The target is Alpha-D-phosphohexomutase C-terminal domain-containing protein, from Eubacteriales.

Target sequence: MTEVILEKKQPLSKLAEPVHIYPQVLENIRVKDKRAAREDADAQNAICQVEQKLGKEGRILVRESGTEPVMRVMVETVDPAICREYVDQVISIIIAKGHPEVL

Starting nanobody, numbered sequentially along the chain: QVQLQESGGGLVAAGGSLRLSCAASGNISSIFLMGWYRQAPGKERELVASIFFNGFTHYADSVKGRFTISRDNAKNTVYLAMASLKPEDTAVYYCAAVMLERDYDHPGYYYYYAYWGQGTQVTVSS

The predicted pose of the binder on its target:
């Protein structure tokens, strides 16, 4: 394995890159129609803005559950307060657009 | 229950201004988001502007730079200042308040309630 890695111009140190452990915040939102929520242009724009603000220092994952009518919003970055702020920014748009399931 | 009382609609010439108000009363301690929506004849209701409990605002692209949403927490009232009005802004404007309830059986999950005002007509003449 090591010899094959060296021949591919990938040193062993690069393949064992450091694992960054950042705080994260995850929220689950019950929605009426998870495809409509995922495809909402305003929600997509909000996610894109958060990605741009995070840059290389974090990530955002927004995905629908495969089995439940749920959208999951997760932000991971260096500061848990920033995680909460950005998650709230995205979910506020999803809520405002009327996607949440009404009881 | 939450009651929403809208005011400030009316007839205005193109280029004019209006300020809509939405006063919330009742069990208002859990209002998570308030927003303004509009419905023109033959069209679906669309989001105009919203304000989240922590102050985040969002605007539809069609109103950015012309409309401003704001909140007076002491009066539990949300405002929509509308400037540079166009005939295309003609619609019934609705206030909505979105409440949040945690799902007791599934920590980290939420149910949402929406309460709507009666609507106020805004008509922009050319």
């Amino acid at each position: 394995m090591t010899e094959v890695i060296l021949e591919k111009k990938q040193p062993l140190s690069k393949l064992a890159e450091p694992v960054h452990i950042y705080p994260q915040v995850l929220e689950n939102i019950r929605v009426k129609d998870k495809r409509a929520a995922r495809e909402d242009a305003d929600a997509q724009n909000a996610i894109c803005q958060v990605e741009q603000k995070l840059g290389k220092e974090g990530r955002i994952l927004v995905r629908e559950s495969g089995t439940e009518p749920v959208m999951r919003v997760m932000v991971e970055t260096v500061d848990p307060a920033i995680c909460r702020e950005y998650v709230d920014q995205v979910i506020s748009i999803i809520i405002a657009k009327g996607h949440p399931e009404v009881l | 229950q939450v009651q929403l009382q809208e005011s400030g609609g009316g007839l205005v010439a193109a280029g004019g201004s209006l300020r809509l108000s939405c006063a919330a009363s009742g069990n208002i301690s859990s209002i998570f988001l308030m927003g303004w929506y509009r419905q023109a004849p033959g069209k679906e209701r669309e989001l105009v502007a919203s304000i989240f409990f922590n102050g985040f605002t969002h605007y539809a692209d069609s109103v950015k730079g012309r409309f401003t949403i704001s909140r007076d927490n002491a009066k539990n009232t949300v405002y929509l200042a509308m400037a540079s009005l166009k005939p295309e802004d003609t619609a019934v404007y609705y206030c909505a308040a979105v409440m949040l309830e945690r799902d007791y059986d599934h920590p980290g999950y939420y149910y949402y309630y929406a309460y709507w005002g009666q609507g106020t007509q805004v008509t922009v003449s050319s």

All structures and outcomes are computed rather than measured, with each effect drawn from a comparison of modelled interfaces.

What does N54Y, in the nanobody's CDR2, do to the starting design?

Predicted affinity is lower, so the starting design remains the parent sequence. N54 has no stable contact with the target, and the tyrosine variant cannot be placed reliably, which leaves the loss unexplained.

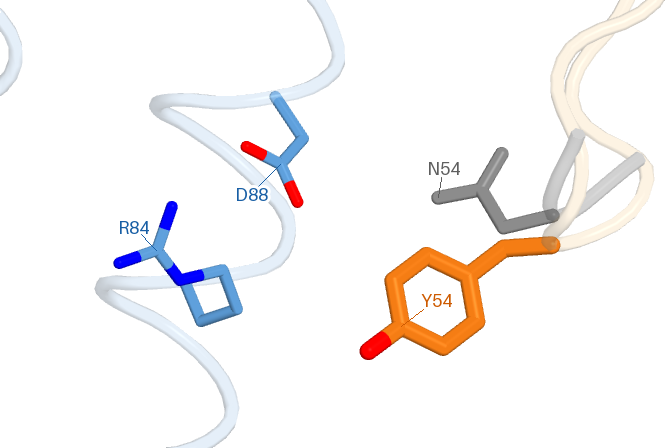
N54Y is shown near target R84 and D88, with the old side chain gray, the new one orange and target residues blue. Throughout, dashed lines are the polar contacts of just the one model drawn; a bond that most other predictions lack is treated as absent in the text.

How does Y109L, in CDR3, fare?

The calculation disfavors it, and Y109 stays. The tyrosine lies against target N28, R30 and V70. A smaller leucine may cover this patch less well, but the variant's modelled position is too uncertain to confirm that.

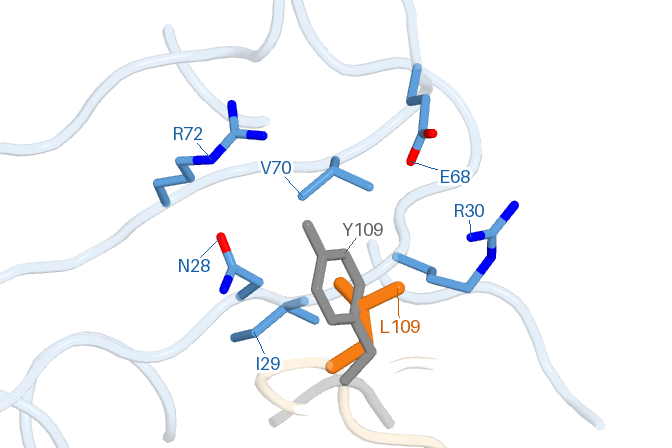
Y109L is shown with target N28, I29, R30, E68, V70 and R72.

What follows from F52N, in CDR2?

The variant is predicted to bind far better and becomes the parent sequence. Phenylalanine rests against target D88 and S92, whereas asparagine hydrogen bonds to S92. Nearby, binder F53 gains contact with target D88 and binder F56 with target S92, although binder Y110 loses its hydrogen bond to target E27. A small polar side chain probably suits this polar stretch of helix and lets the neighboring rings settle against it.

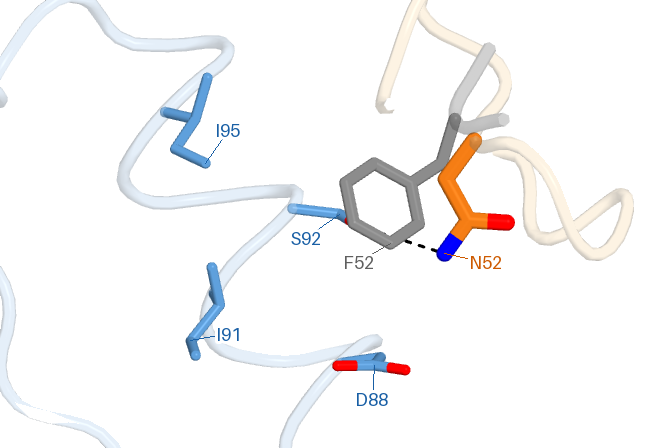
F52N is shown with target D88, I91, S92 and I95.

With N52 in place, what is the effect of F56M in CDR2?

Predicted affinity is about the same, and F56 is kept. The ring touches target Q89, S92 and I93, and methionine still reaches Q89 and I93. A flexible hydrophobic chain apparently does much of the ring's work.

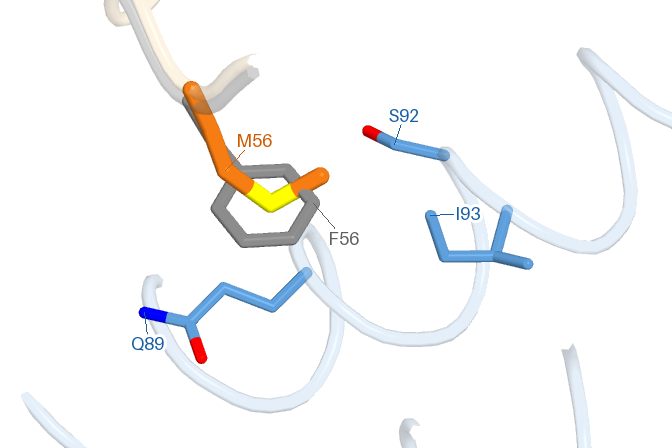
F56M is shown with target Q89, S92 and I93.

How does the design respond to L33P, in CDR1?

This substitution is strongly disfavored by the calculation and is dropped. Leucine sits against target S92 and A96, while proline meets I95 instead. Binder F56 also loses target S92, and binder Y109 loses target R30. Proline restricts the backbone and lacks an amide hydrogen, so it may disturb the binding surface beyond its own position.

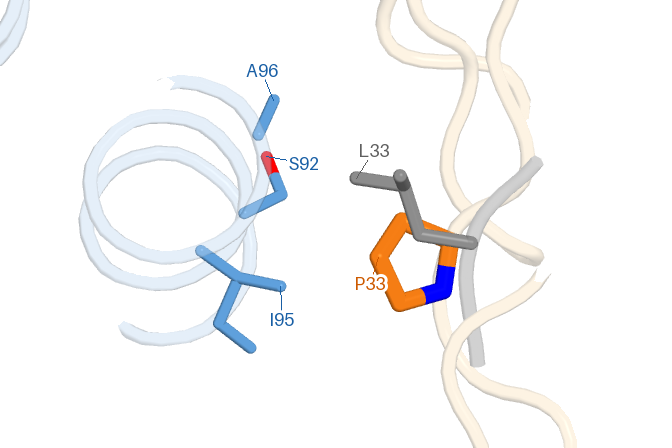
L33P is shown with target S92, I95 and A96.

What happens with Y110A, in CDR3?

Predicted binding is essentially unchanged, and the parent sequence stands. Tyrosine leans on target E27, while alanine only grazes E27 and N28. Among other shifts, binder R102 gains a salt bridge to target E27 but nears the like-charged target R84, and binder D103 loses its salt bridge to target R30. The ring may contribute little, or these changes may cancel.

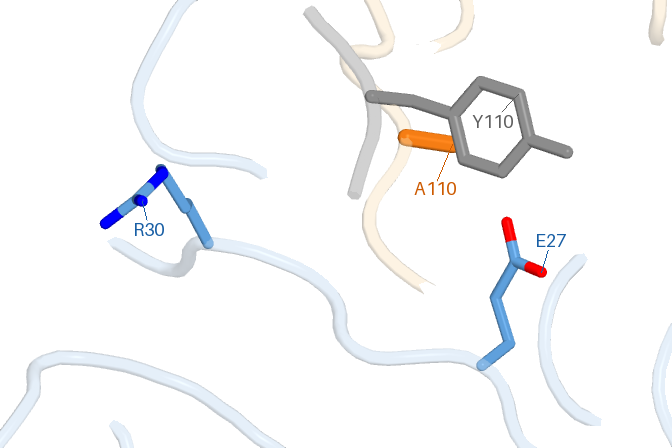
Y110A is shown with target E27 and R30.

Where does F32I, in CDR1, leave the design?

It is predicted to bind worse, so F32 remains. Phenylalanine spreads across target D88, I91, S92 and I95, but isoleucine merely brushes I95. The broad ring seems to span turns of the helix that a shorter, branched side chain cannot.

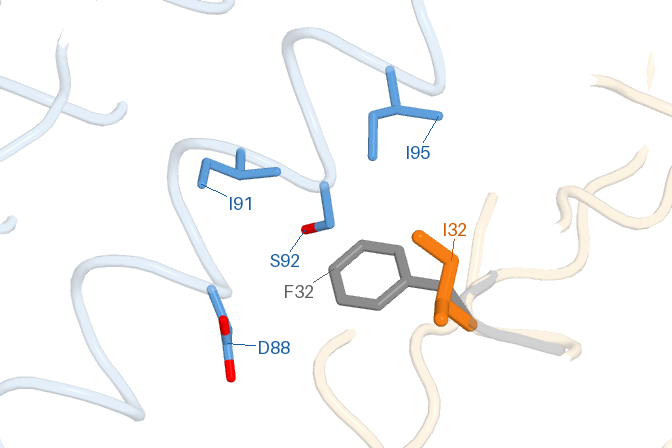
F32I is shown with target D88, I91, S92 and I95.

What does H58R do in CDR2?

Predicted affinity is much lower, and histidine is retained. H58 fits against target D42 and I93. Arginine could in principle pair with that aspartate, but the variant has no dependable modelled arrangement. Its length may be a poor fit, though there are no contacts to show this.

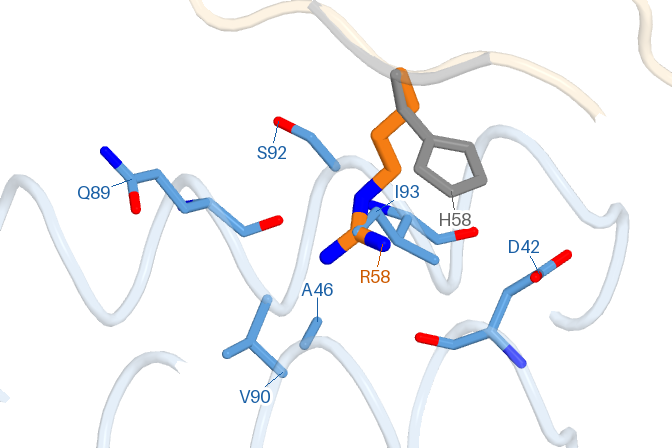
H58R, laid onto the earlier design's pose, is shown with target D42, A46, Q89, V90, S92 and I93.

How does Y110L, in CDR3, compare with the parent sequence?

The two are about level in predicted affinity, so Y110 stays. Leucine keeps the contact with target E27 and adds a hydrogen bond between its backbone and that of target N28. Binder R102 again pairs with target E27 while approaching target R84. Together with the alanine round, this suggests that position 110 does not need a ring.

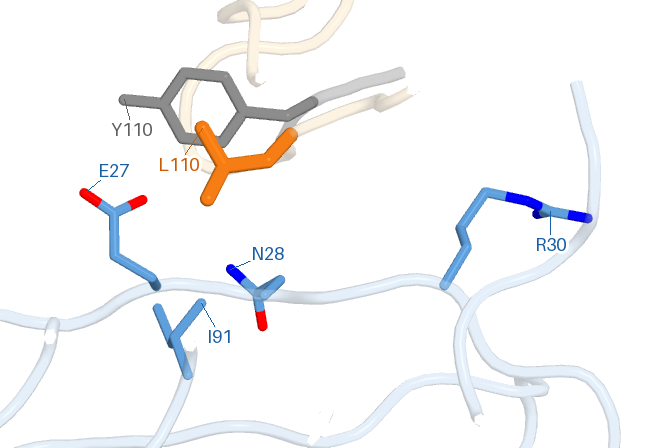
Y110L is shown with target E27, N28, R30 and I91.

What comes of F56Q, in CDR2?

The variant is predicted to bind worse and is set aside. Glutamine still touches target Q89 and hydrogen bonds to the backbone of E85 and Q89, but gives up the ring's contacts with S92 and I93. Binder N54 also gains a hydrogen bond to target D88. These polar bonds, which compete with water, probably fail to repay the lost hydrophobic contact.

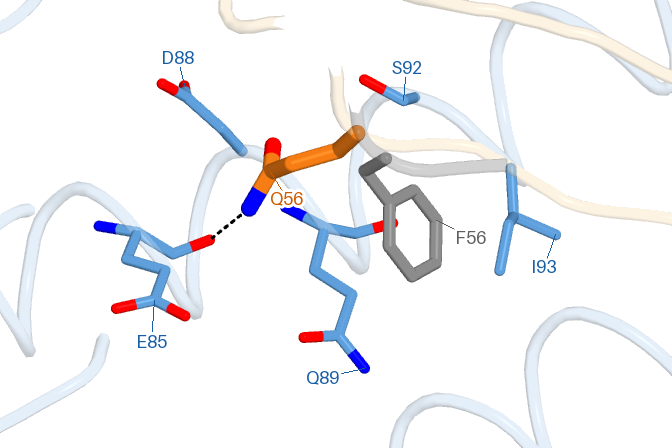
F56Q is shown with target E85, D88, Q89, S92 and I93.

And what of F56I, at the same position?

Predicted affinity is far lower, and F56 is kept. Of target Q89, S92 and I93, isoleucine retains only Q89, so being hydrophobic appears insufficient. Phenylalanine and methionine both reach target I93 while glutamine and isoleucine do not, which points to reach as the requirement. Isoleucine may fare worse than glutamine because it has no side-chain hydrogen bonds to offset the loss.

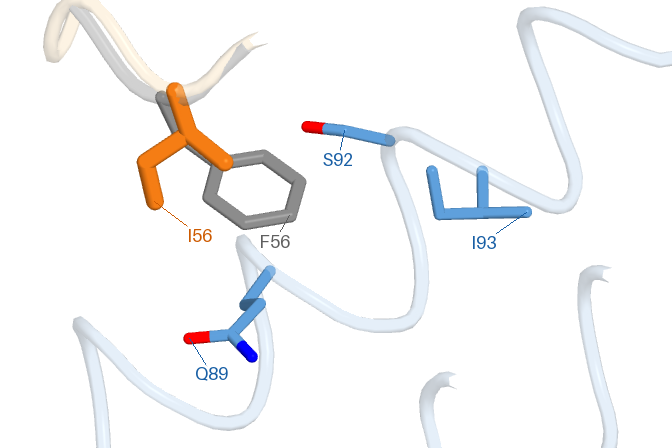
F56I is shown with target Q89, S92 and I93.

What is the result of Y113T, in CDR3?

The calculation has no clear preference, and the parent sequence stands. Tyrosine rests on target L103, which threonine scarcely reaches. This contact with the end of the target chain seems to matter little.

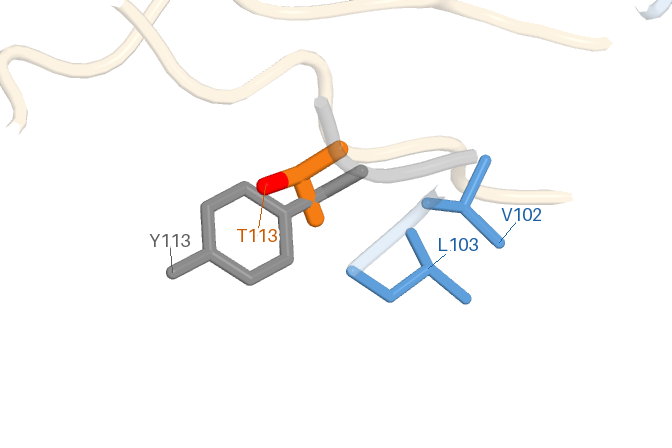
Y113T is shown with target V102 and L103.

How does F53Y, in CDR2, turn out?

Predicted affinity is higher, and Y53 joins N52 in the parent sequence. Tyrosine preserves the ring's contact with target D88 and adds a hydrogen bond to it. The gain plausibly comes from giving the aspartate a hydroxyl partner without sacrificing that packing. Binder L47 loses contact with target K97, as it also does in several neutral rounds.

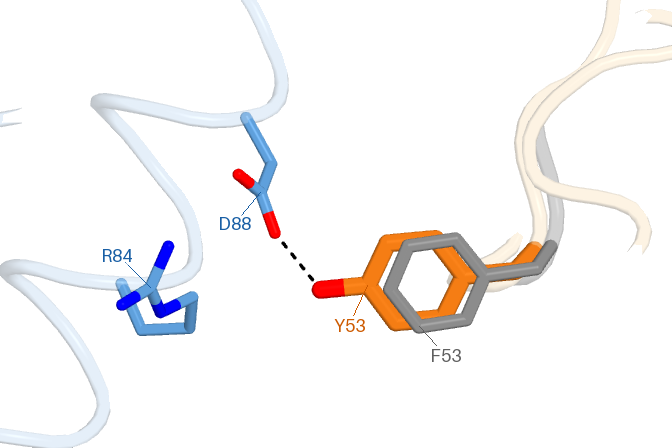
F53Y is shown with target R84 and D88.

On this parent sequence, what does L33W do in CDR1?

It is predicted to bind about equally well, and L33 is kept. Tryptophan covers target S92, I95 and A96, as leucine now does, and adds a hydrogen bond to the backbone of S92. Meanwhile, binder F32 loses target S92 and binder H58 loses target D42. The site evidently accepts more bulk, perhaps at its neighbors' expense.

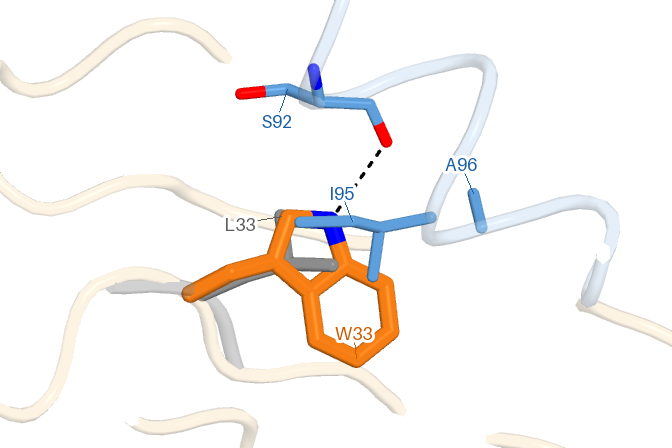
L33W is shown with target S92, I95 and A96.

What effect does N52Y have in CDR2?

The calculation strongly disfavors it, so N52 stays. Tyrosine lies against target D88 and S92 and hydrogen bonds to D88, but the asparagine's bond to S92 is gone. Binder Y110 also loses a backbone hydrogen bond to target R30. Both aromatic residues tried here fare far worse than asparagine, suggesting that a ring is too bulky even when it carries a hydroxyl.

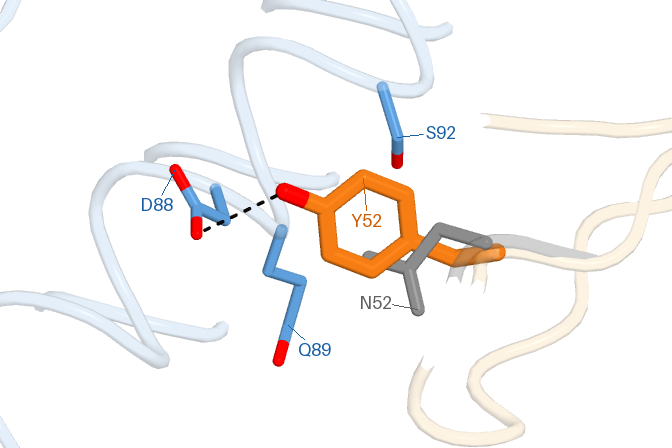
N52Y is shown with target D88, Q89 and S92.

How does Y111R, in CDR3, fare?

Predicted affinity holds roughly steady, and the substitution is not carried forward. Arginine touches target L103 just as tyrosine does, presumably through its long carbon chain. Target R30 loses its salt bridge with binder D103 and its hydrogen bond with the backbone of binder Y110, so neither appears essential.

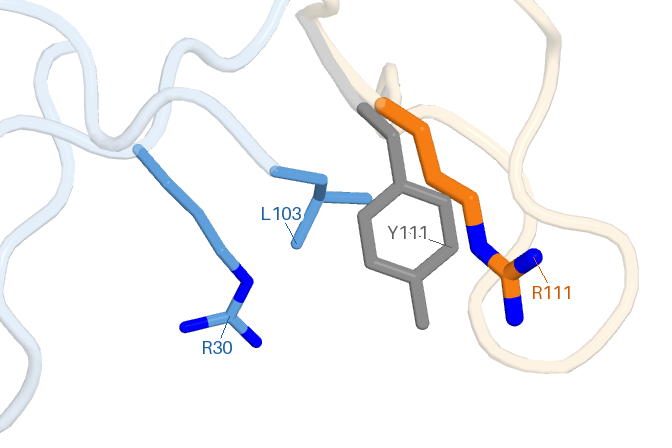
Y111R is shown with target R30 and L103.

The best design overall carries F52N and F53Y. It is predicted to bind far better than the starting nanobody, and its interface is modelled with confidence.

Final sequence: QVQLQESGGGLVAAGGSLRLSCAASGNISSIFLMGWYRQAPGKERELVASINYNGFTHYADSVKGRFTISRDNAKNTVYLAMASLKPEDTAVYYCAAVMLERDYDHPGYYYYYAYWGQGTQVTVSS

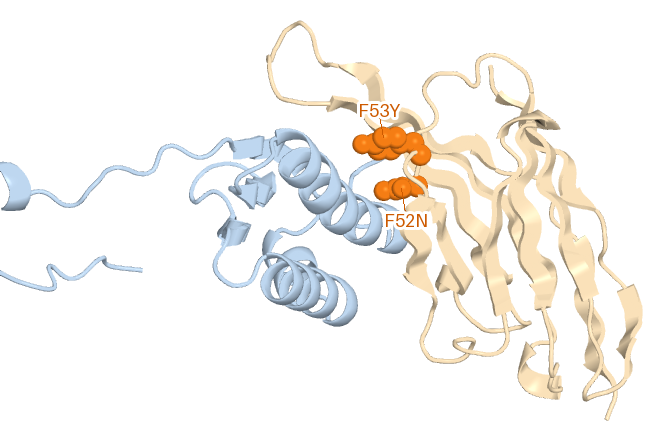
The final complex is shown with the target pale blue, the binder pale orange and the side chains from F52N and F53Y as orange spheres.

The predictions favor a binder whose CDR1 and CDR2 fit closely along the target helix that runs through D88 to A96. In CDR2, they favor a small polar asparagine at 52 to hydrogen bond with target S92, and a tyrosine at 53 that both touches and hydrogen bonds to target D88. Position 56 does best with a hydrophobic side chain long enough to reach target I93, either phenylalanine or methionine, and position 58 with its histidine. In CDR1, the preference is for a broad ring at 32 and leucine or tryptophan at 33. In CDR3, tyrosine is favored at 109, against target N28, R30 and V70, while binder positions 110, 111 and 113 tolerate the substitutions tried.

The predictions argue against aromatic rings at binder position 52, proline at 33, arginine at 58 and isoleucine at 56, and less strongly against glutamine at 56, isoleucine at 32, tyrosine at 54 and leucine at 109. An added hydrogen bond appears to help only when the side chain carrying it also fits its site.